Client: How does a nanobody grip a surface where hydrophobic side chains lie among acidic ones, which are costly to pull out of water? My target is a reverse transcriptase-like protein from an Actinomycetes bacterium.

Target: MEVDLCRLLRQAPARPDRQPVVVVVRLFTDGGARGNPGPAAYAYVLEREDGEVLASEGRAIGVATNNVAEYSGLVEGLRKAIELGLTHVELVSDSELMVKQMRGEYRVKNEGLKELFLEASRLARTVGTVEYRHVRREQNKLADQLVNDALDAAE

Starting binder: QVQLQESGGGLVQAGGSLRLSCAASGTIISNYAMGWYRQAPGKQREWVAGILTDGSTFYADFVKGRFTISRDNAKNTVFLQMNSLKPEDTAVYYCNRFRALNFEPLDPWGKGTQVTVSS

Predicted structure:
């Protein structure tokens, strides 16, 4: 007799099972420019549910628009997630436009953003599961501060 | 099993300085954003300062330029240098780990350390 997990799972329970706690890593991102376009930077923070910070970065990217900086944070954050072997990430951003574009709710018409959008989409597929959450700017102050620090350091 | 032990508080005259310490056990603080909070009698606990894993520091507006957060990862310890103290800084001070979302503090808390600034 071969007893395996597949056979046990085919004996479906009569009621919904309590879902196991999924360890979700949150990817906080932000980007901004001083002027639009102007000196720009991005930031990301990768954080486990228990508050452990796996990685963070703030980096100046030269002159860019606010939206280019926002997408740069997403792209670089997703690259780090892949480097760390993460397969389930919740993206947290105060860019409602970017969140809706990544959810497929808005189309990307700007040619300069299309390349970043396609790269972010490819990276998200490589991760596996990426969810997108919009938050207010006041809730994303840590990533915002990393952007400002990067801009200040580049002056 | 995480334990946080704050120390270094005391009575100081306005304009004086204090250095607070927070020794942690049961967690590796270099893996977390660490911060200081304070609570005056009858008031809500409020965030004061934070330091991220890369060494970036953050301050509430009411302490800007007067307080400096730092950490020594080898000693698993966080510090708050408080200069130019005012009577309004009188509070119990707590350290904690915090989440990026809205600086949300984690459990548990330590007992805190009392800072009293006299005029």
């Amino acid at each position: 007799m071969e007893v395996d997990l597949c056979r046990l799972l085919r004996q479906a329970p009569a009621r919904p099972d309590r879902q196991p706690v999924v360890v979700v890593v949150r990817l906080f991102t932000d980007g901004g420019a001083r002027g639009n376009p102007g000196p720009a930077a991005y930031a990301y923070v990768l954080e486990r549910e228990d508050g452990e910070v796996l990685a963070s970065e703030g980096r100046a990217i030269g002159v860019a628009t606010n939206n280019v900086a926002e997408y740069s944070g997403l792209v670089e954050g997703l690259r780090k997630a892949i480097e760390l072997g993460l397969t389930h990430v919740e993206l947290v951003s105060d860019s409602e436009l970017m969140v809706k574009q990544m959810r497929g709710e808005y189309r990307v018409k700007n040619e300069g953003l299309k390349e970043l959008f396609l790269e972010a989409s490819r990276l998200a597929r490589t991760v596996g599961t990426v969810e997108y959450r919009h938050v207010r700017r006041e809730q994303n102050k840590l990533a915002d501060q990393l952007v400002n620090d990067a801009l200040d350091a580049a002056e | 099993q995480v334990q946080l032990q704050e120390s270094g508080g005391g009575l100081v005259q306005a304009g004086g300085s204090l250095r607070l310490s927070c020794a942690a056990s049961g967690t590796i603080i270099s893996n977390y954003a660490m911060g200081w909070y304070r609570q005056a009698p009858g008031k809500q606990r409020e965030w004061v300062a934070g330091i991220l894993t890369d060494g970036s520091t953050f301050y509430a507006d009411f302490v800007k330029g007067r307080f400096t957060i730092s950490r020594d990862n080898a000693k698993n310890t966080v510090f708050l240098q408080m200069n130019s103290l005012k009577p309004e800084d009188t509070a119990v001070y707590y350290c904690n780990r915090f989440r990026a979302l809205n600086f949300e503090p984690l459990d548990p808390w330590g007992k805190g350390t009392q800072v009293t600034v006299s005029s």

Consultant: It has to cover the nonpolar groups while leaving the polar ones with partners. However plausible, the structures and binding effects here are all computed, not measured. Numbering is sequential along each chain, with no antibody scheme.

Client: Could p.Tyr32Arg/p.Thr53Ser/p.Leu101Tyr/p.Phe103Gly give the binder a tighter hold?

Consultant: No, the predicted hold is far looser. Originally, CDR3's Leu101 rests against target Phe28 and Gln139, and its Phe103 against target Lys141 and Leu142. Glycine removes the latter side chain, but the variant has no reliable pose, and no single mutation can be blamed.

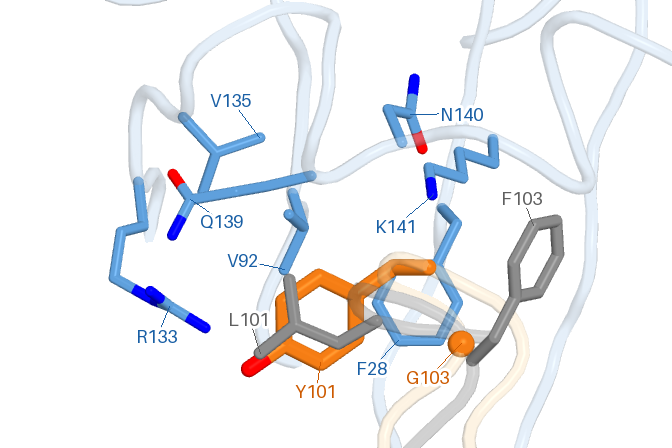
Binder p.Leu101Tyr/p.Phe103Gly near target Phe28, Gln139 and Lys141, with old side chains gray, new ones orange and target residues blue. Only one of the repeated predictions is pictured each time, with dashes for its possible hydrogen bonds; only those that persist from model to model count as bonds in the text.

Client: Is p.Leu101Ser a favourable change?

Consultant: No, it is predicted to be strongly unfavourable. Serine still touches target Phe28 and hydrogen-bonds to Glu47 and the Lys141 backbone. However, the binder shifts, and CDR2 loses packing against target Leu142, Gln145 and Leu146, which may outweigh the new bonds.

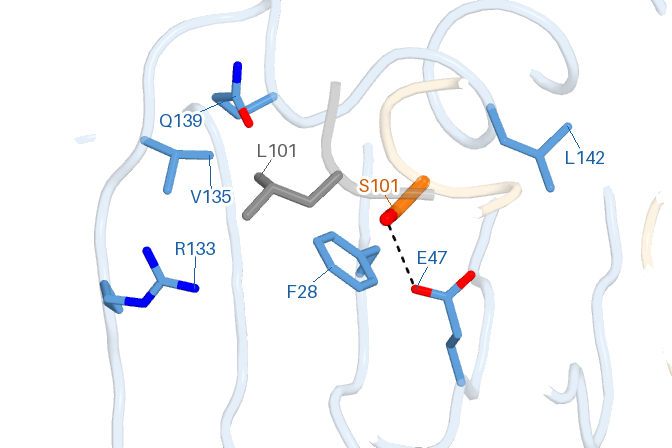
Binder p.Leu101Ser near target Phe28, Glu47 and Gln139.

Client: Does p.Phe58Ser weaken or strengthen binding?

Consultant: It greatly weakens predicted binding. This CDR2 ring lies across Leu142, Gln145 and Leu146 on a target helix. Serine offers only a hydrogen bond to target Asp149, apparently too little to replace that packing.

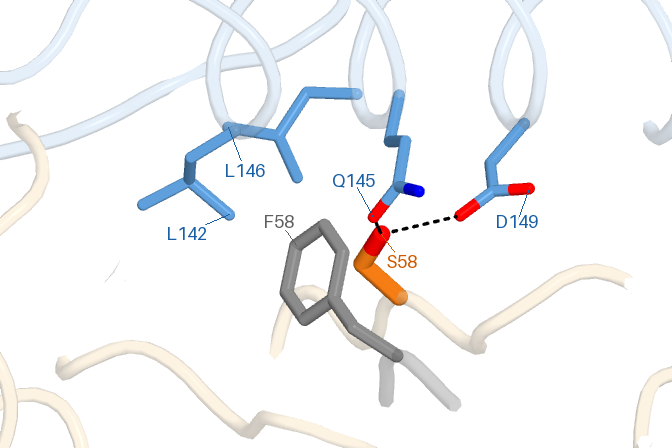
Binder p.Phe58Ser beside target Leu142, Gln145, Leu146 and Asp149.

Client: Does p.Asn31Met/p.Thr53Ile/p.Phe98Ile/p.Ala100Met bind less well than the best design so far?

Consultant: Yes, far less well in the predictions. Binder Ala100 fits against target Phe28 and Leu142, while binder Asn31 hydrogen-bonds to target Glu52. Methionines could crowd the first spot and forfeit that bond at the second, but with no dependable pose these remain guesses.

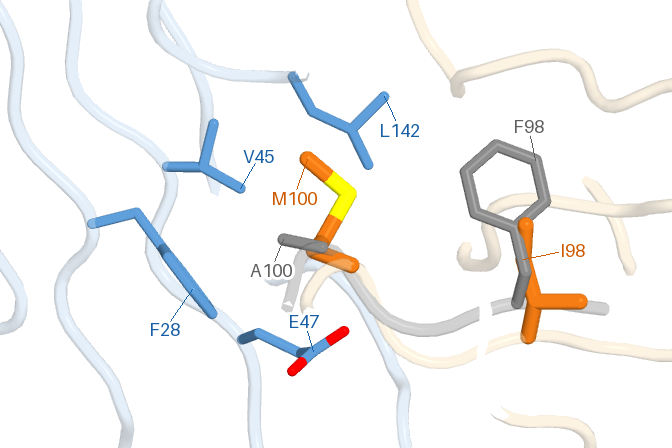
Binder p.Phe98Ile/p.Ala100Met near target Phe28, Val45, Glu47 and Leu142.

Client: Which way does p.Leu101Pro shift affinity?

Consultant: Downward; the expected drop is large. Proline keeps leucine's contacts with target Phe28 and Gln139 and adds backbone hydrogen bonds with Lys141 and Leu142. Binder Asn102 trades its bond with target Gln139 for others nearby. These contacts don't explain the loss.

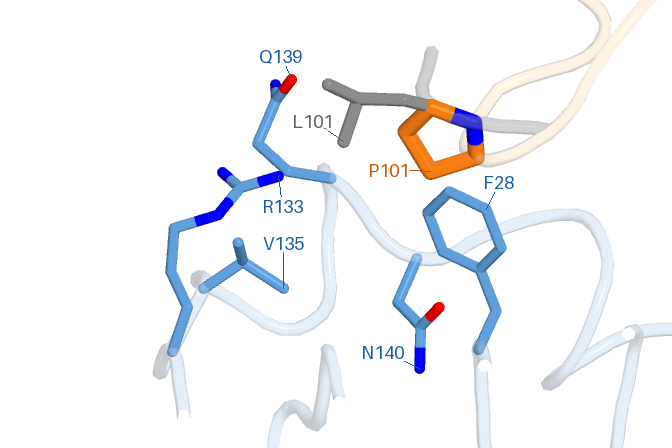
Binder p.Leu101Pro near target Phe28, Gln139 and Asn140.

Client: Does the p.Tyr32Leu variant bind more tightly or more loosely?

Consultant: Much more loosely, as modelled, so the starting design still leads. In CDR1, Tyr32 lies against target Gly51 and Glu52, whereas the leucine variant cannot be placed with confidence. A flat ring may suit the exposed backbone at a glycine better than a branched chain does.

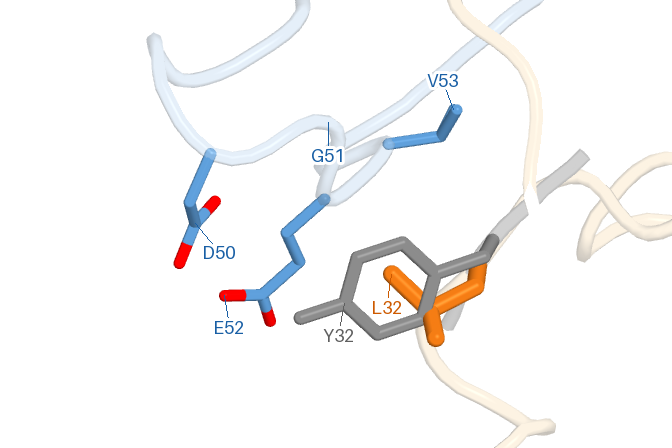
Binder p.Tyr32Leu beside target Gly51 and Glu52.

Client: Could p.Thr53Ser/p.Ser56Tyr/p.Leu101Ser/p.Leu106Tyr tighten the hold?

Consultant: Yes, a tighter hold is predicted, and all four mutations carry forward. Both tyrosines replace residues that scarcely reach the target. In CDR2, Tyr56 meets target Leu146 and hydrogen-bonds to Asp149; in CDR3, Tyr106 covers target Asp50 and Gly51. Binder Ser53 exchanges packing on target Val53 for a bond to its backbone, and binder Ser101 adds backbone bonds with target Asn140 and Lys141.

Since p.Leu101Ser alone is predicted to hurt, its companions either offset its cost or change how it fits. This trial cannot divide the credit.

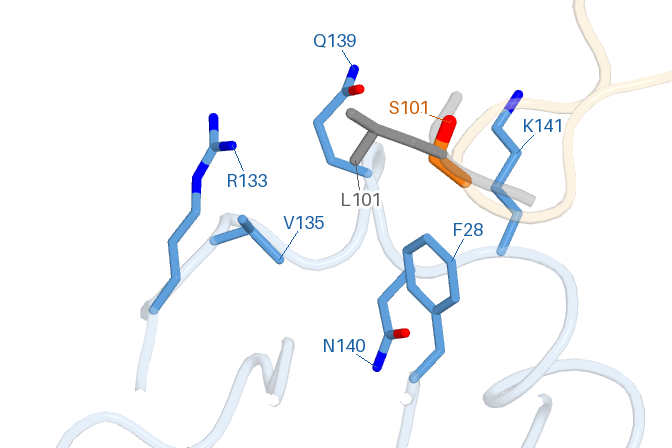
Binder p.Leu101Ser near target Phe28, Asn140 and Lys141.

Client: Is p.Asn31Arg favourable for binding?

Consultant: Yes, it is computed to be favourable, and it is kept. This CDR1 position retains its packing against target Glu52 and its backbone bond with Val53, while arginine adds a salt bridge to Glu52. That attraction seems to outweigh any repulsion from nearby target Arg48.

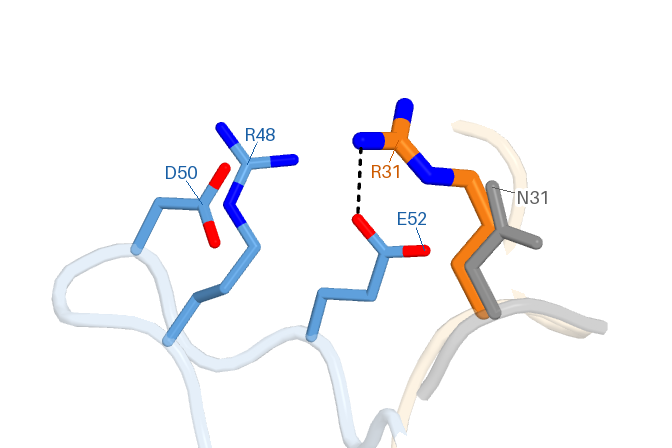
Binder p.Asn31Arg near target Arg48, Asp50 and Glu52.

Client: Does p.Leu52Lys/p.Tyr56Phe/p.Asn102Asp/p.Phe103Gln strengthen or weaken binding?

Consultant: It weakens predicted binding sharply, leaving no trustworthy pose. Binder Leu52 and Phe103 both touch target Leu142, a poor partner for polar replacements. Phenylalanine also lacks Tyr56's hydroxyl for bonding to target Asp149, and aspartate brings negative charge toward an acidic site. Any of these could contribute.

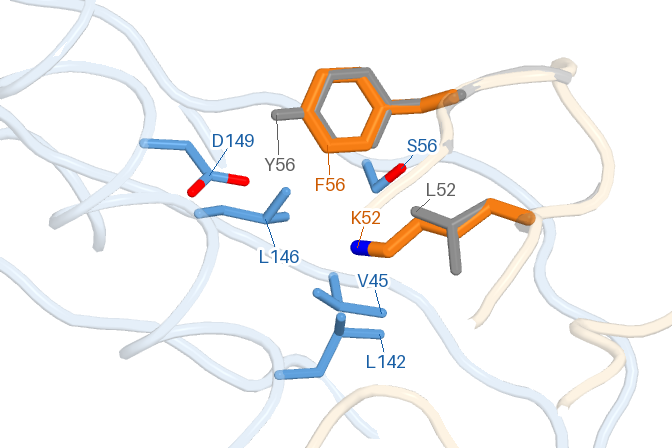
Binder p.Leu52Lys/p.Tyr56Phe, overlaid on the earlier pose, near target Leu142, Leu146 and Asp149.

Client: Does p.Arg31Phe bind less well than the best design so far?

Consultant: Yes, much less well by prediction. Phenylalanine finds no lasting contact, losing both the salt bridge to target Glu52 and the backbone bond with Val53. The pose moves, and CDR3 loses contacts with target Gln139 and Gly51, suggesting that position 31 helps align the binder.

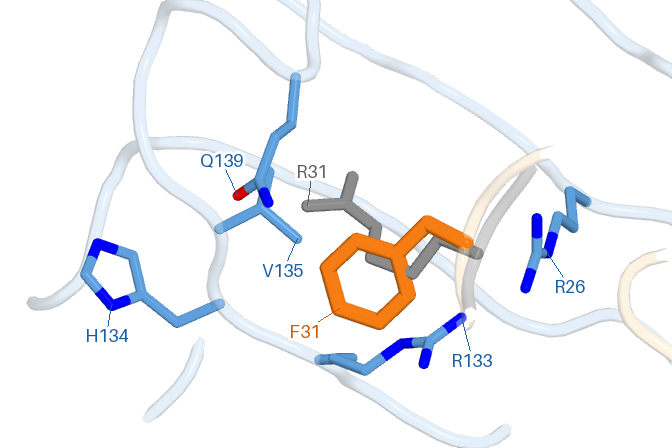
Binder p.Arg31Phe, with the old binder overlaid on the new pose, near target Arg26, Arg133 and His134.

Client: In which direction does p.Ser53Val/p.Ala100Asn/p.Ser101Trp/p.Phe103Leu move affinity?

Consultant: Predicted affinity falls steeply. Binder Ala100 and Ser101 sit against target Phe28, with backbone bonds along Asn140 to Leu142. Larger side chains might prevent that close approach, though the combined mutations and an uncertain pose leave the cause open.

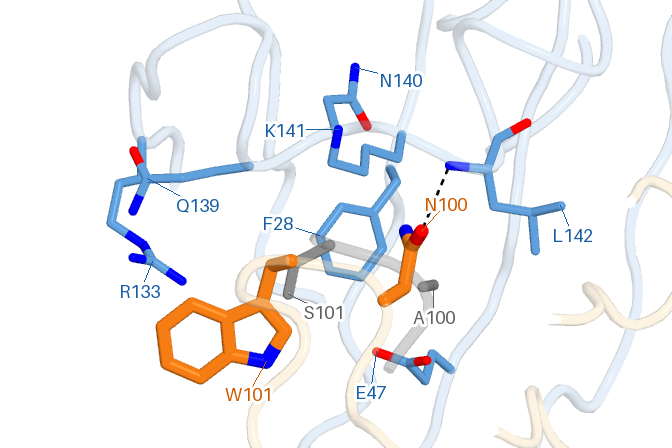
Binder p.Ala100Asn/p.Ser101Trp near target Phe28, Asn140, Lys141 and Leu142.

Client: Does p.Tyr32Arg/p.Phe58Lys/p.Ser101Thr/p.Tyr106Asn bind more tightly or more loosely?

Consultant: Far more loosely, the predictions say, with no settled pose. The trial removes both binder tyrosines covering target Gly51, plus the ring against target Leu142 and Gln145. Lost aromatic packing is a plausible cause, and extra positive charge evidently doesn't rescue this combination.

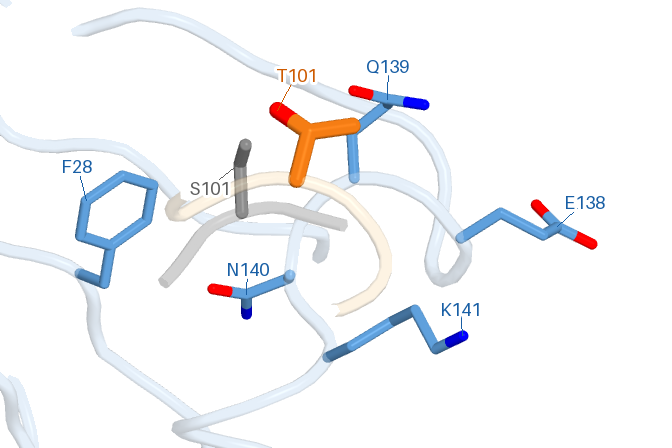
Binder p.Ser101Thr, overlaid on the earlier pose, near target Phe28, Gln139 and Asn140.

Client: Could p.Phe58Thr give a tighter hold?

Consultant: Yes, the modelled hold is tighter, and the mutation is kept. Threonine gives up target Leu142 but still lies against Gln145 and hydrogen-bonds to Gln145 and Asp149. Binder Trp47, Leu52 and Ser53 gain packing with target Gln145, Leu146 and Val53, respectively.

Threonine's extra methyl may preserve contact that serine cannot. However, p.Phe58Ser belongs to the starting background, so the comparison doesn't isolate that group.

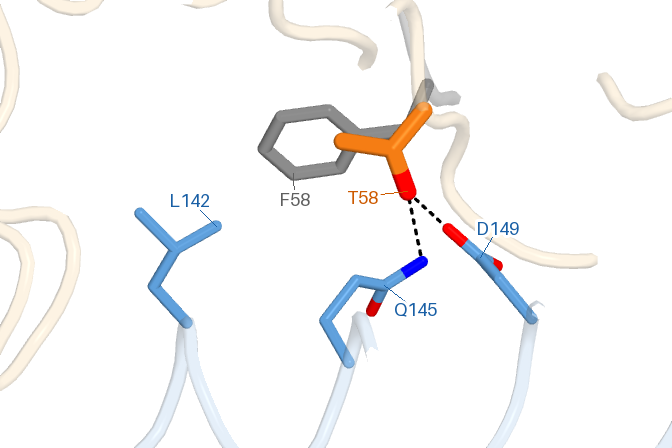
Binder p.Phe58Thr beside target Leu142, Gln145 and Asp149.

Client: Is p.Tyr106Pro a favourable change?

Consultant: No, the prediction is highly unfavourable, and no convincing pose emerges. Binder Tyr106 hydrogen-bonds to target Glu47 and covers Asp50 and Gly51. Proline lacks its reach and hydroxyl, and may also distort CDR3.

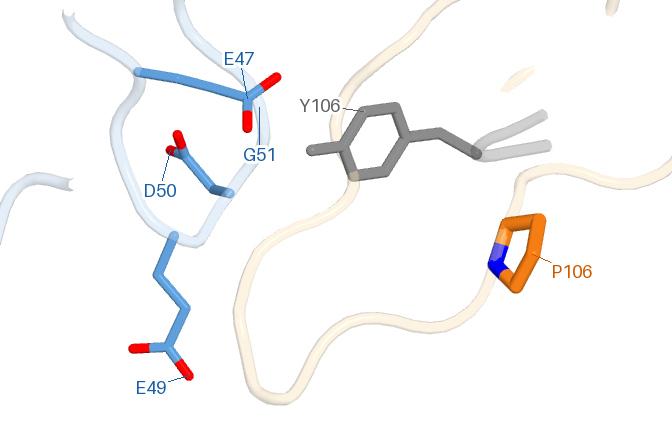
Binder p.Tyr106Pro, overlaid on the earlier pose, near target Glu47, Asp50 and Gly51.

Client: Does p.Asp54Asn weaken or strengthen binding?

Consultant: Neither; predicted binding is about steady, so Asp54 stays in CDR2. Aspartate only grazes target Ser56, whereas asparagine hydrogen-bonds to its side chain and backbone. Those bonds may merely replace ones with water.

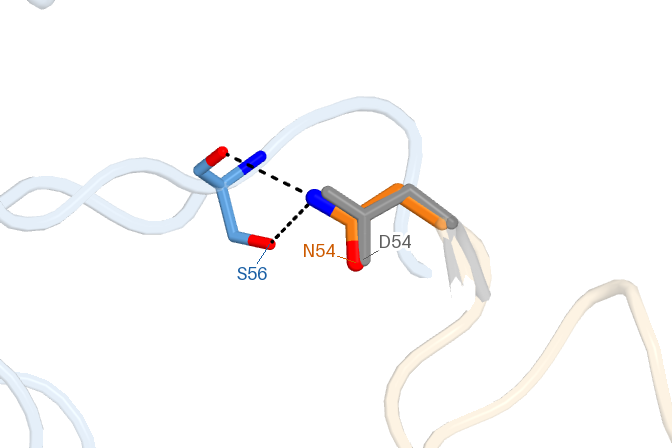
Binder p.Asp54Asn beside target Ser56.

Client: Which design is best overall?

Consultant: The one carrying p.Asn31Arg/p.Thr53Ser/p.Ser56Tyr/p.Phe58Thr/p.Leu101Ser/p.Leu106Tyr. It is predicted to bind far better than the start, with a confidently modelled interface.

Final binder: QVQLQESGGGLVQAGGSLRLSCAASGTIISRYAMGWYRQAPGKQREWVAGILSDGYTTYADFVKGRFTISRDNAKNTVFLQMNSLKPEDTAVYYCNRFRASNFEPYDPWGKGTQVTVSS

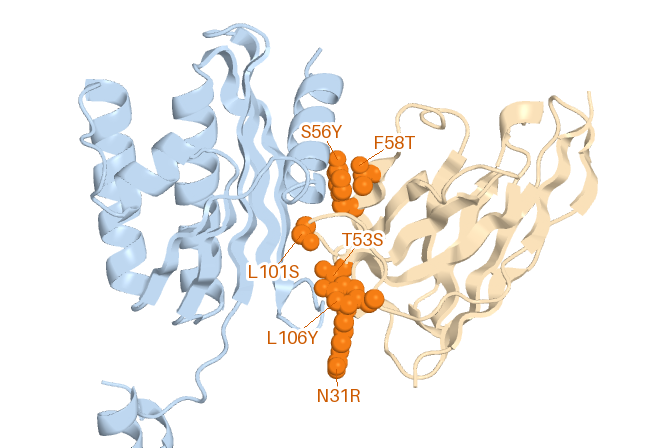
The final complex, with the target pale blue, the binder pale orange and side chains that differ from the start as orange spheres.

Client: What does this target want from a binder?

Consultant: The predictions favor small residues at binder positions 100 and 101, against target Phe28 and backbone-bonded along Asn140 to Leu142, although Ser101 succeeds only alongside other mutations. Hydrophobic binder Leu52, Phe98 and Phe103 surround target Leu142.

Along the target helix, they favor side chains that both pack and hydrogen-bond: binder Tyr56 and Thr58, facing Gln145, Leu146 and Asp149. Framework Lys64 adds salt bridges to target Asp149 and Asp152.

At the target's acidic loop, they favor binder tyrosines at 32 and 106 over Gly51, and arginine at 31 beside Glu52, although its salt bridge is absent from the final model.

They argue against proline at binder 101 or 106, phenylalanine at 31 and leucine at 32. Less certainly, since these changes come only in combinations, avoid bulk at 100 and polar replacements at 52 and 103. An extra hydrogen bond alone does not guarantee better predicted binding.